User: The target is a Gfo/Idh/MocA-like oxidoreductase N-terminal domain-containing protein from a Sphingobacteriales bacterium.

Target sequence: MSKVTSAGVIECGINNETTISDRIGNTQGLALKKVLVKNRASIAAAQQLYPMAELVDNTAAIIQDDTIELVLVADPQKEDKDLISQVMQSGKHVRII

Starting minibinder: SNSELKEAVNDLQEAFIEYLIDITDDEEDKEEIKKEFDKRADKFAKKHPEYKELIKKFQDAVNNYPNEDGDSEEAFAAFREIFKKAQ

A model of the two together, with the target as the first chain:
Amino acid sequence: MSKVTSAGVIECGINNETTISDRIGNTQGLALKKVLVKNRASIAAAQQLYPMAELVDNTAAIIQDDTIELVLVADPQKEDKDLISQVMQSGKHVRII
Amino acid sequence: SNSELKEAVNDLQEAFIEYLIDITDDEEDKEEIKKEFDKRADKFAKKHPEYKELIKKFQDAVNNYPNEDGDSEEAFAAFREIFKKAQ
């Protein structure tokens, strides 16, 4: 069995039009270990999207986890530039979804 | 100076991040969004000519994003090369 890539998710945007199937498609085949939800009002929706991932409250919990190989940044906006910069400088692979 | 180079790399990184965000929002405006990125990348290469080939590679990789798979790894890898050289 091939190794499954372990990923962290930084969810920057969930709206009423976001569907579970869209996020499932973008995360298919990955072991989602941790999720950071930028908007606290979206935590319940994010937990439904990423039910197996541990909810974390800071970027360090993802960046400093040596078992996480890939960081998915979902729906980032201009105010999220510093966060993306931090992830890029960590040396992990990054995917914008 | 070393601090000047590091600041320039940070500015280039910001230009790349802005490209990634803008193209996700407005892919139909790709030519304009890429033009702004290239302007900032060209400014870096002019100021730091020892990076000219790496900047060309980076600009080409950015131009290939988004591709069929939505994969941005080529562009991220090209930026990492520049970041590494500047350390």
């Amino acid at each position: 069995m091939s190794k499954v890539t372990s990923a962290g998710v930084i969810e920057c945007g969930i709206n009423n039009e976001t569907t579970i199937s869209d996020r499932i498609g973008n995360t298919q085949g990955l072991a989602l270990k941790k999720v950071l939800v930028k908007n606290r009002a979206s935590i319940a929706a994010a937990q439904q999207l990423y039910p197996m991932a541990e909810l974390v409250d800071n970027t360090a919990a993802i960046i400093q986890d040596d078992t996480i190989e890939l960081v998915l940044v979902a729906d980032p906006q201009k105010e999220d530039k510093d966060l993306i910069s931090q992830v890029m400088q960590s040396g992990k692979h990054v995917r914008i979804i | 100076s070393n601090s000047e180079l590091k600041e320039a790399v940070n500015d280039l990184q910001e230009a790349f991040i802005e490209y990634l965000i803008d193209i996700t929002d407005d892919e139909e405006d790709k030519e304009e969004i890429k033009k702004e990125f290239d302007k900032r990348a060209d400014k870096f290469a002019k100021k730091h000519p020892e990076y000219k080939e790496l900047i060309k590679k980076f600009q080409d990789a950015v131009n290939n994003y988004p591709n069929e798979d939505g994969d941005s790894e080529e562009a991220f890898a090209a930026f990492r090369e520049i970041f590494k050289k500047a350390q």

Model: All structures and outcomes here are computed predictions about the binding interface, not measurements.

User: What does the binder swap E18D do?

Model: Glu18, on the binder's first helix, forms a salt bridge with target Lys81. Predicted affinity is about the same after the swap, so the starting design remains the incumbent. Asp18 still makes the bridge, which suggests that the shorter acid has enough reach.

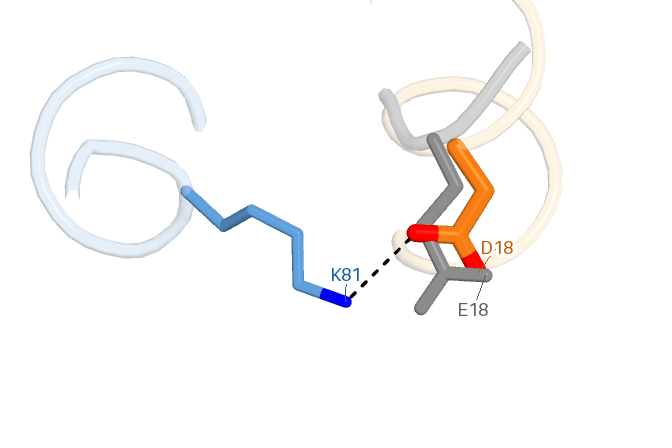
E18D, with the old side chain in gray, the new one in orange and target Lys81 in blue. Only one of the repeated predictions is pictured each time, with dashes for its possible hydrogen bonds; a bond that most other predictions lack is treated as absent in the text.

User: And E14Q, a turn earlier on that helix?

Model: Binder Glu14 also pairs with target Lys81. The swap is predicted to be tolerated, without displacing the incumbent. Neutral Gln14 gives up the salt bridge and just grazes target Ser85, while binder Ile21 loses its packing against target Ile84. Binder Glu18 may be partner enough for the lysine.

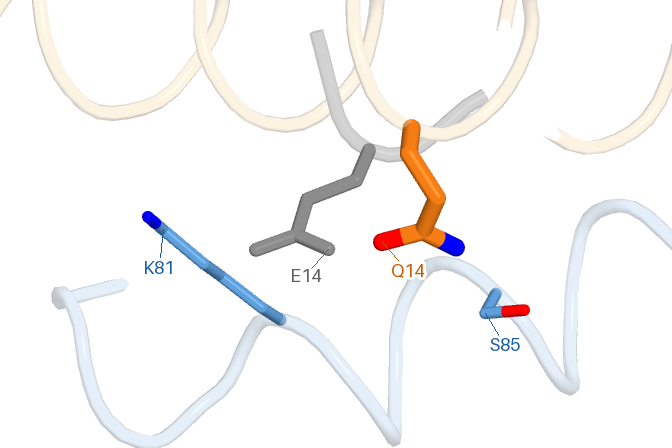
E14Q beside target Lys81 and Ser85.

User: What about R80H?

Model: Arg80, on the binder's fourth helix, lightly brushes target Lys92 and His93. This design ranks lower and is dropped. His80 makes only faint contact with target Gly91. Binder Glu73 loses its hydrogen bond to target His93, and binder Ile21 comes off target Ile84, so the long arginine may help indirectly, by influencing how the binder sits.

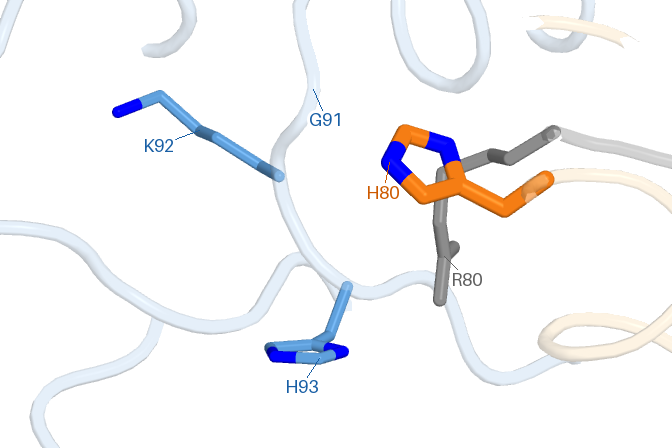
R80H with target Gly91, Lys92 and His93.

User: How does Q13V fare?

Model: Gln13, on the binder's first helix, hydrogen-bonds to target Ser85 and Gln89 and rests against Ser85 and Met88. Predicted binding is weaker with valine, so the incumbent stays. Val13 lies against the same target residues, but its side chain cannot form hydrogen bonds, which is probably the cost. Binder Asn10 gains a bond to target Gln89, while binder Ile21 loses target Ile84 and binder Glu73 loses its bond to target His93.

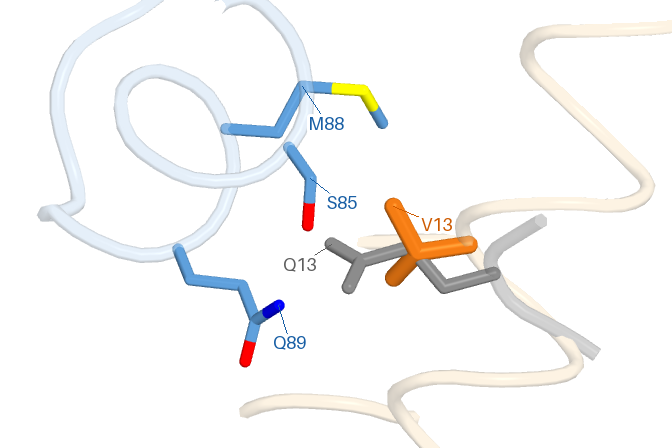
Q13V near target Ser85, Met88 and Gln89.

User: What if that position gets histidine, Q13H?

Model: This again replaces the amide bonded to target Ser85 and Gln89. The design ranks far lower and is discarded. His13 sits against target Ser85 and Met88 with neither hydrogen bond, though binder Ser72 gains one to the backbone of target Val94. A rigid ring may be unable to place its polar atoms as glutamine does, but the contacts don't explain why the drop is so large.

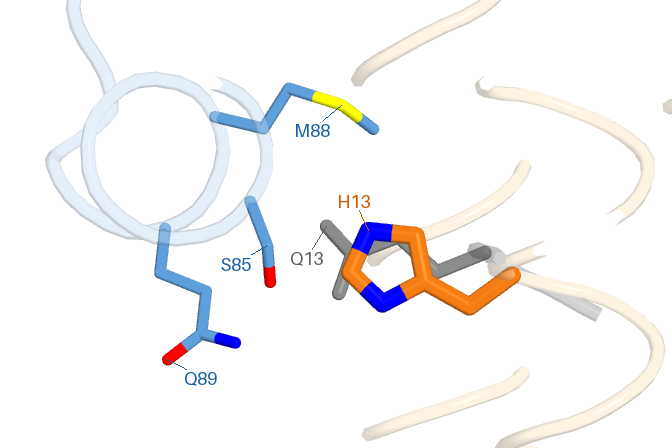
Q13H with target Ser85, Met88 and Gln89.

User: What happens with I17T?

Model: Ile17, on the binder's first helix, nestles among Lys81, Ile84, Ser85 and Met88 of a target helix. The swap is expected to reduce affinity and is not kept. Thr17 holds on to only target Lys81 and Ile84. Being smaller and more polar, it probably fills this largely nonpolar site less well.

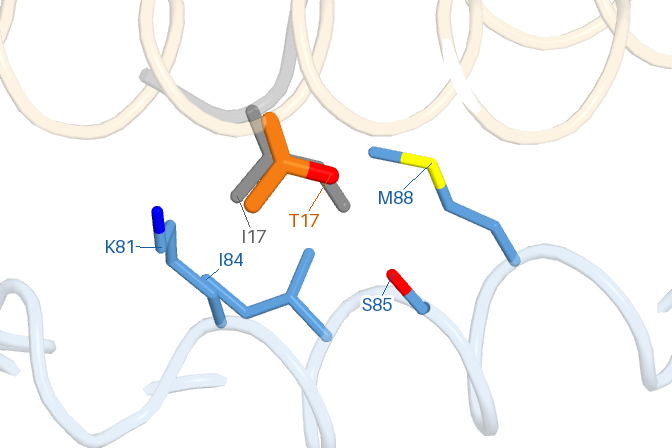
I17T among target Lys81, Ile84, Ser85 and Met88.

User: And D29A?

Model: Asp29 lies in a binder loop and has no lasting contact with the target. The ranking hardly moves, and the incumbent stands. Ala29 is also clear of the target. Elsewhere, binder Ser72 gains a hydrogen bond to the backbone of target Ile96, binder Gln13 loses its packing against target Ser85, and binder Gln13 and Phe83 both let go of target Gln89. These shifts may be minor or may cancel out.

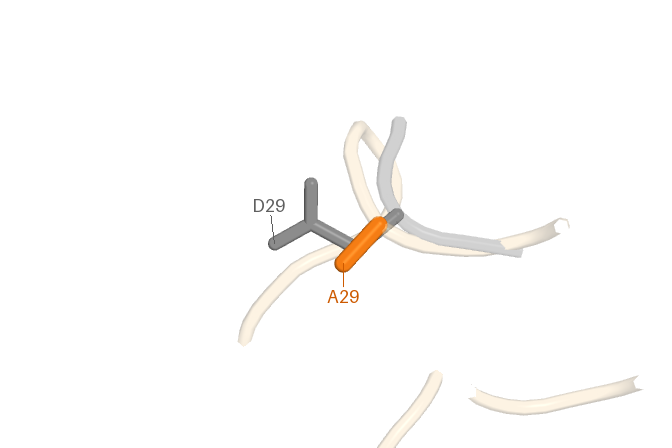
D29A, with no target residue near enough to be drawn.

User: What does I17S give?

Model: The binder isoleucine being replaced contacts target Lys81, Ile84, Ser85 and Met88. Predicted affinity is lower, so it stays in the incumbent. Ser17 still meets target Lys81 and Ile84 and forms a hydrogen bond to Ser85, but misses Met88. The new bond apparently cannot repay the lost nonpolar surface.

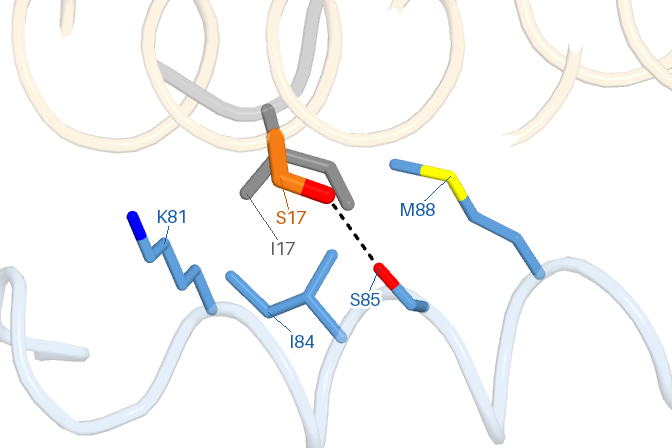
I17S among target Lys81, Ile84, Ser85 and Met88.

User: How about F79M?

Model: Phe79, on the binder's fourth helix, leans against target Met88. Predicted binding is essentially unchanged, and the swap is not carried forward. Met79 keeps that contact, suggesting that a flexible hydrophobic chain can stand in for the ring. Binder Gln13 again loses its packing against target Ser85 and its bond to Gln89, at no evident cost.

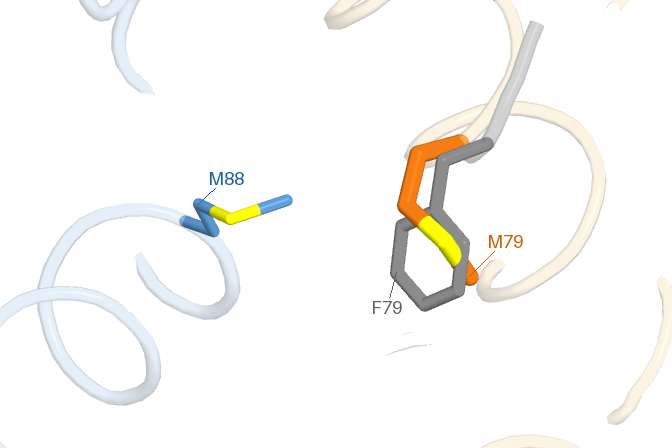
F79M next to target Met88.

User: What does T24H do?

Model: Thr24, on the binder's first helix, only skims target Ile96. Predicted binding is stronger, and this design becomes the incumbent. His24 lies against both Ile96 and Ile97 at the end of the target chain. The larger ring probably covers hydrophobic surface that threonine can scarcely reach.

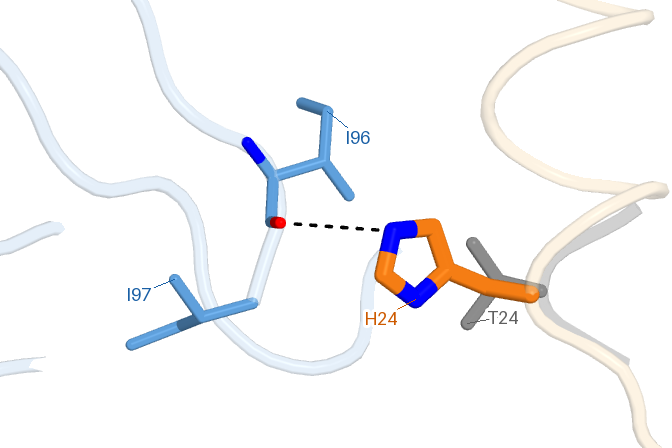
T24H beside target Ile96 and Ile97.

User: With T24H in place, what does Q13V do?

Model: In this incumbent, binder Gln13 hydrogen-bonds to target Ser85 and Gln89 and contacts Met88. The swap is predicted to be damaging here too, and is left out. Val13 now retains just a glancing contact with target Ser85. Every replacement tried here removes the hydrogen bond to that serine, which points to it as an important interaction.

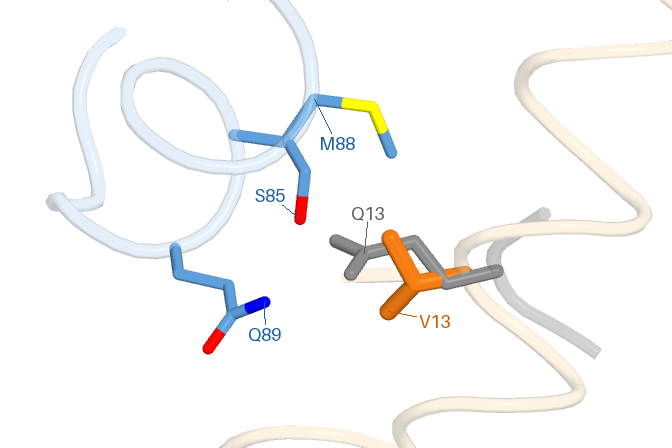
Q13V with target Ser85, Met88 and Gln89.

User: And R80F?

Model: Binder Arg80 sits at the fringe of target Gly91, Lys92 and His93. With phenylalanine the design ranks lower, so arginine stays. Phe80 settles against target Gly91, but binder Ile21 loses target Gln77, and binder Glu73 loses its hydrogen bond to target His93, as with R80H. Arginine's charge or flexibility may suit this edge better than either ring.

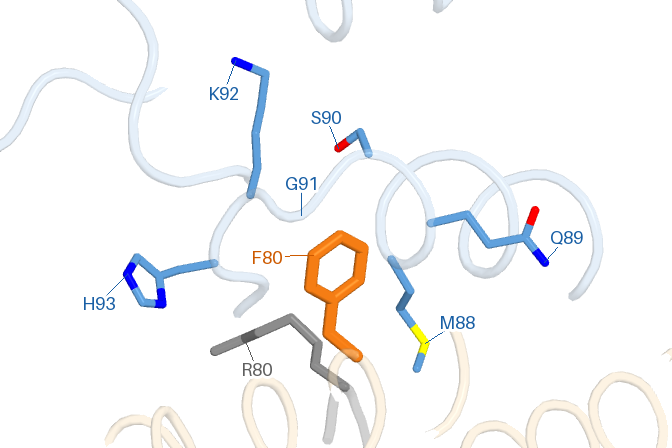
R80F alongside target Met88, Gln89, Ser90, Gly91, Lys92 and His93.

User: What comes of F83V?

Model: Phe83, on the binder's fourth helix, touches target Gln89 in the starting design but has no persistent contact in the incumbent. Valine is predicted to be tolerated, though it is not adopted. Val83 doesn't engage the target either, which likely explains the indifference. The bond from binder Gln13 to target Gln89 again disappears.

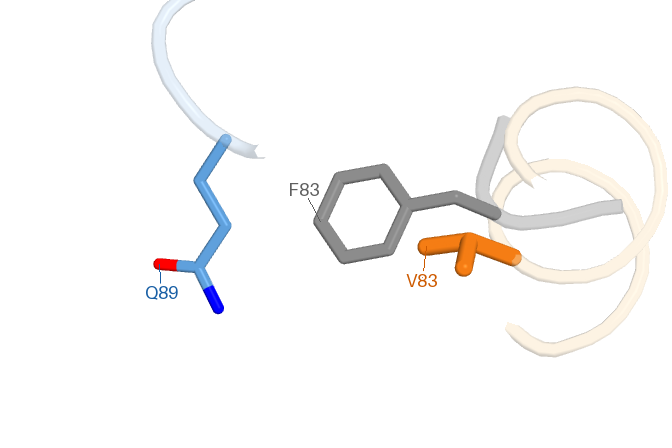
F83V near target Gln89.

User: What about I17L?

Model: Binder Ile17 still sits among target Lys81, Ile84, Ser85 and Met88. Leucine gives weaker predicted binding, and the incumbent holds. Leu17 keeps the other contacts but loses target Ser85. Binder Leu20 also comes off target Ile96, while binder Glu14 gains packing against target Lys81. Since leucine matches isoleucine in size and is similarly hydrophobic, the site seems to select for shape as well.

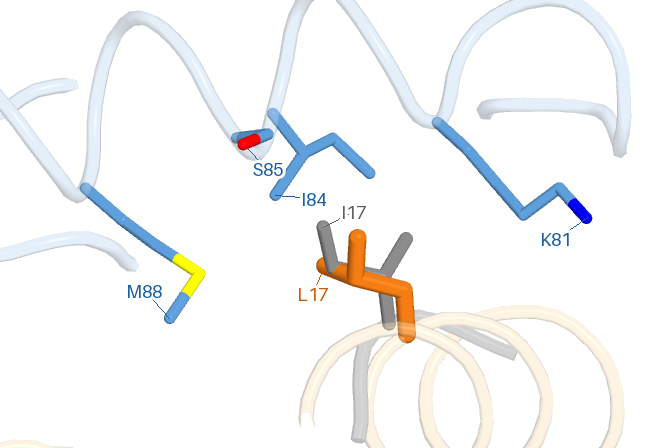
I17L among target Lys81, Ile84, Ser85 and Met88.

User: How does Y65R compare?

Model: Tyr65, in a binder loop, has only marginal contact with target Ile96. The design ranks about level with the incumbent, which stays. Arg65 finds no stable partner on the target. The hydrogen bonds from binder Gln13 to target Gln89 and from binder Glu73 to target His93 both go, so losing the latter probably doesn't explain the Arg80 results by itself.

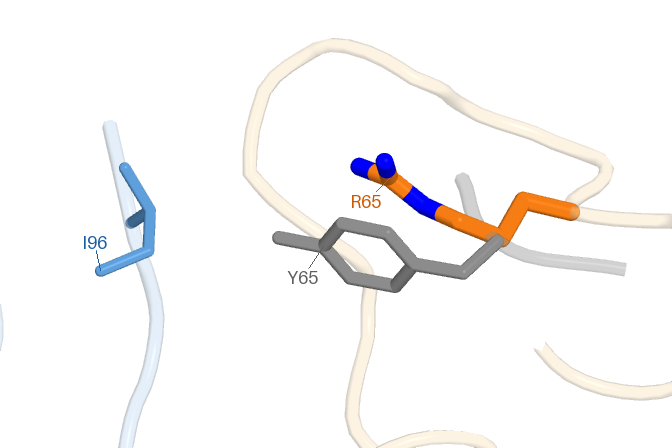
Y65R with target Ile96.

User: What does E18D do on the incumbent carrying T24H?

Model: Here binder Glu18 both lies against target Lys81 and forms a salt bridge with it. The swap is expected to enhance affinity, making this design the incumbent. Asp18 keeps only the bridge. Binder Ser72 now rests against target Ile96 and hydrogen-bonds to its backbone, and binder Glu73 meets target Arg95. Meanwhile binder Gln13, Glu14 and Leu20 lose their links to target Gln89, Lys81 and Ile96, respectively. The shorter acid may shift the binder so that its fourth helix fits the target strand more closely. The same swap is neutral in the starting design, so any such effect seems to depend on binder His24.

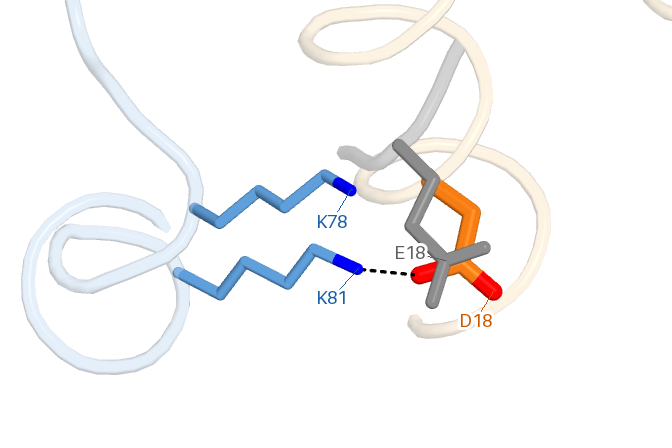
E18D beside target Lys78 and Lys81.

User: Which design is best overall?

Model: It is E18D+T24H, which ranks far higher than the start and has a confidently predicted interface.

Its sequence: SNSELKEAVNDLQEAFIDYLIDIHDDEEDKEEIKKEFDKRADKFAKKHPEYKELIKKFQDAVNNYPNEDGDSEEAFAAFREIFKKAQ

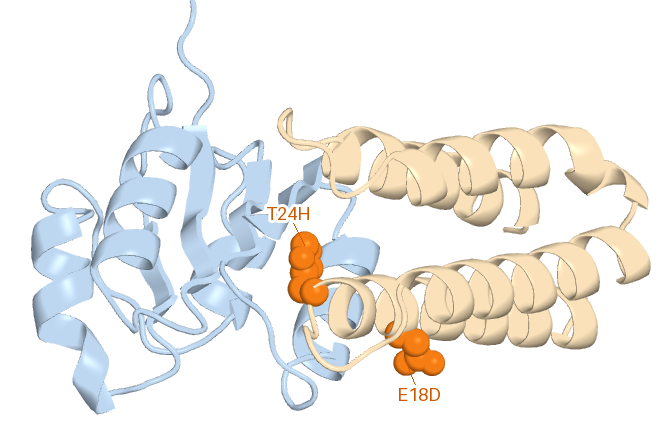
The whole final complex, with the target in pale blue, the binder in pale orange and the side chains changed by E18D+T24H as orange spheres.

User: So what does this target want from a binder?

Model: The predictions favor hydrophobic packing around target Ile84 and Met88. Binder Phe16, Ile17, Phe76 and Phe79 surround the methionine, with Phe76 also reaching target Ile84, Val94 and Ile96, while binder Ile21 covers the target loop from Pro76 to Lys78. Of these binder positions, only 17 and 79 are varied: 17 prefers isoleucine, and 79 also accepts methionine.

Around that core, they favor binder Gln13 for its hydrogen bond to target Ser85, whereas its bond to Gln89 looks dispensable. Target Lys81 pairs with an acid at binder position 18, preferably aspartate once position 24 is histidine. That histidine's contacts with target Ile96 and Ile97 are not among the steady ones in the final design, so its lasting role is uncertain. There the target strand is also met by binder Tyr65 and Ser72, and by binder Glu73 in a salt bridge with target Arg95.

In the binder, the predictions argue against valine or histidine at 13, against threonine, serine or leucine at 17, and against histidine or phenylalanine in place of Arg80, despite its modest contacts. The swaps tried at 14, 29, 65 and 83 make little predicted difference.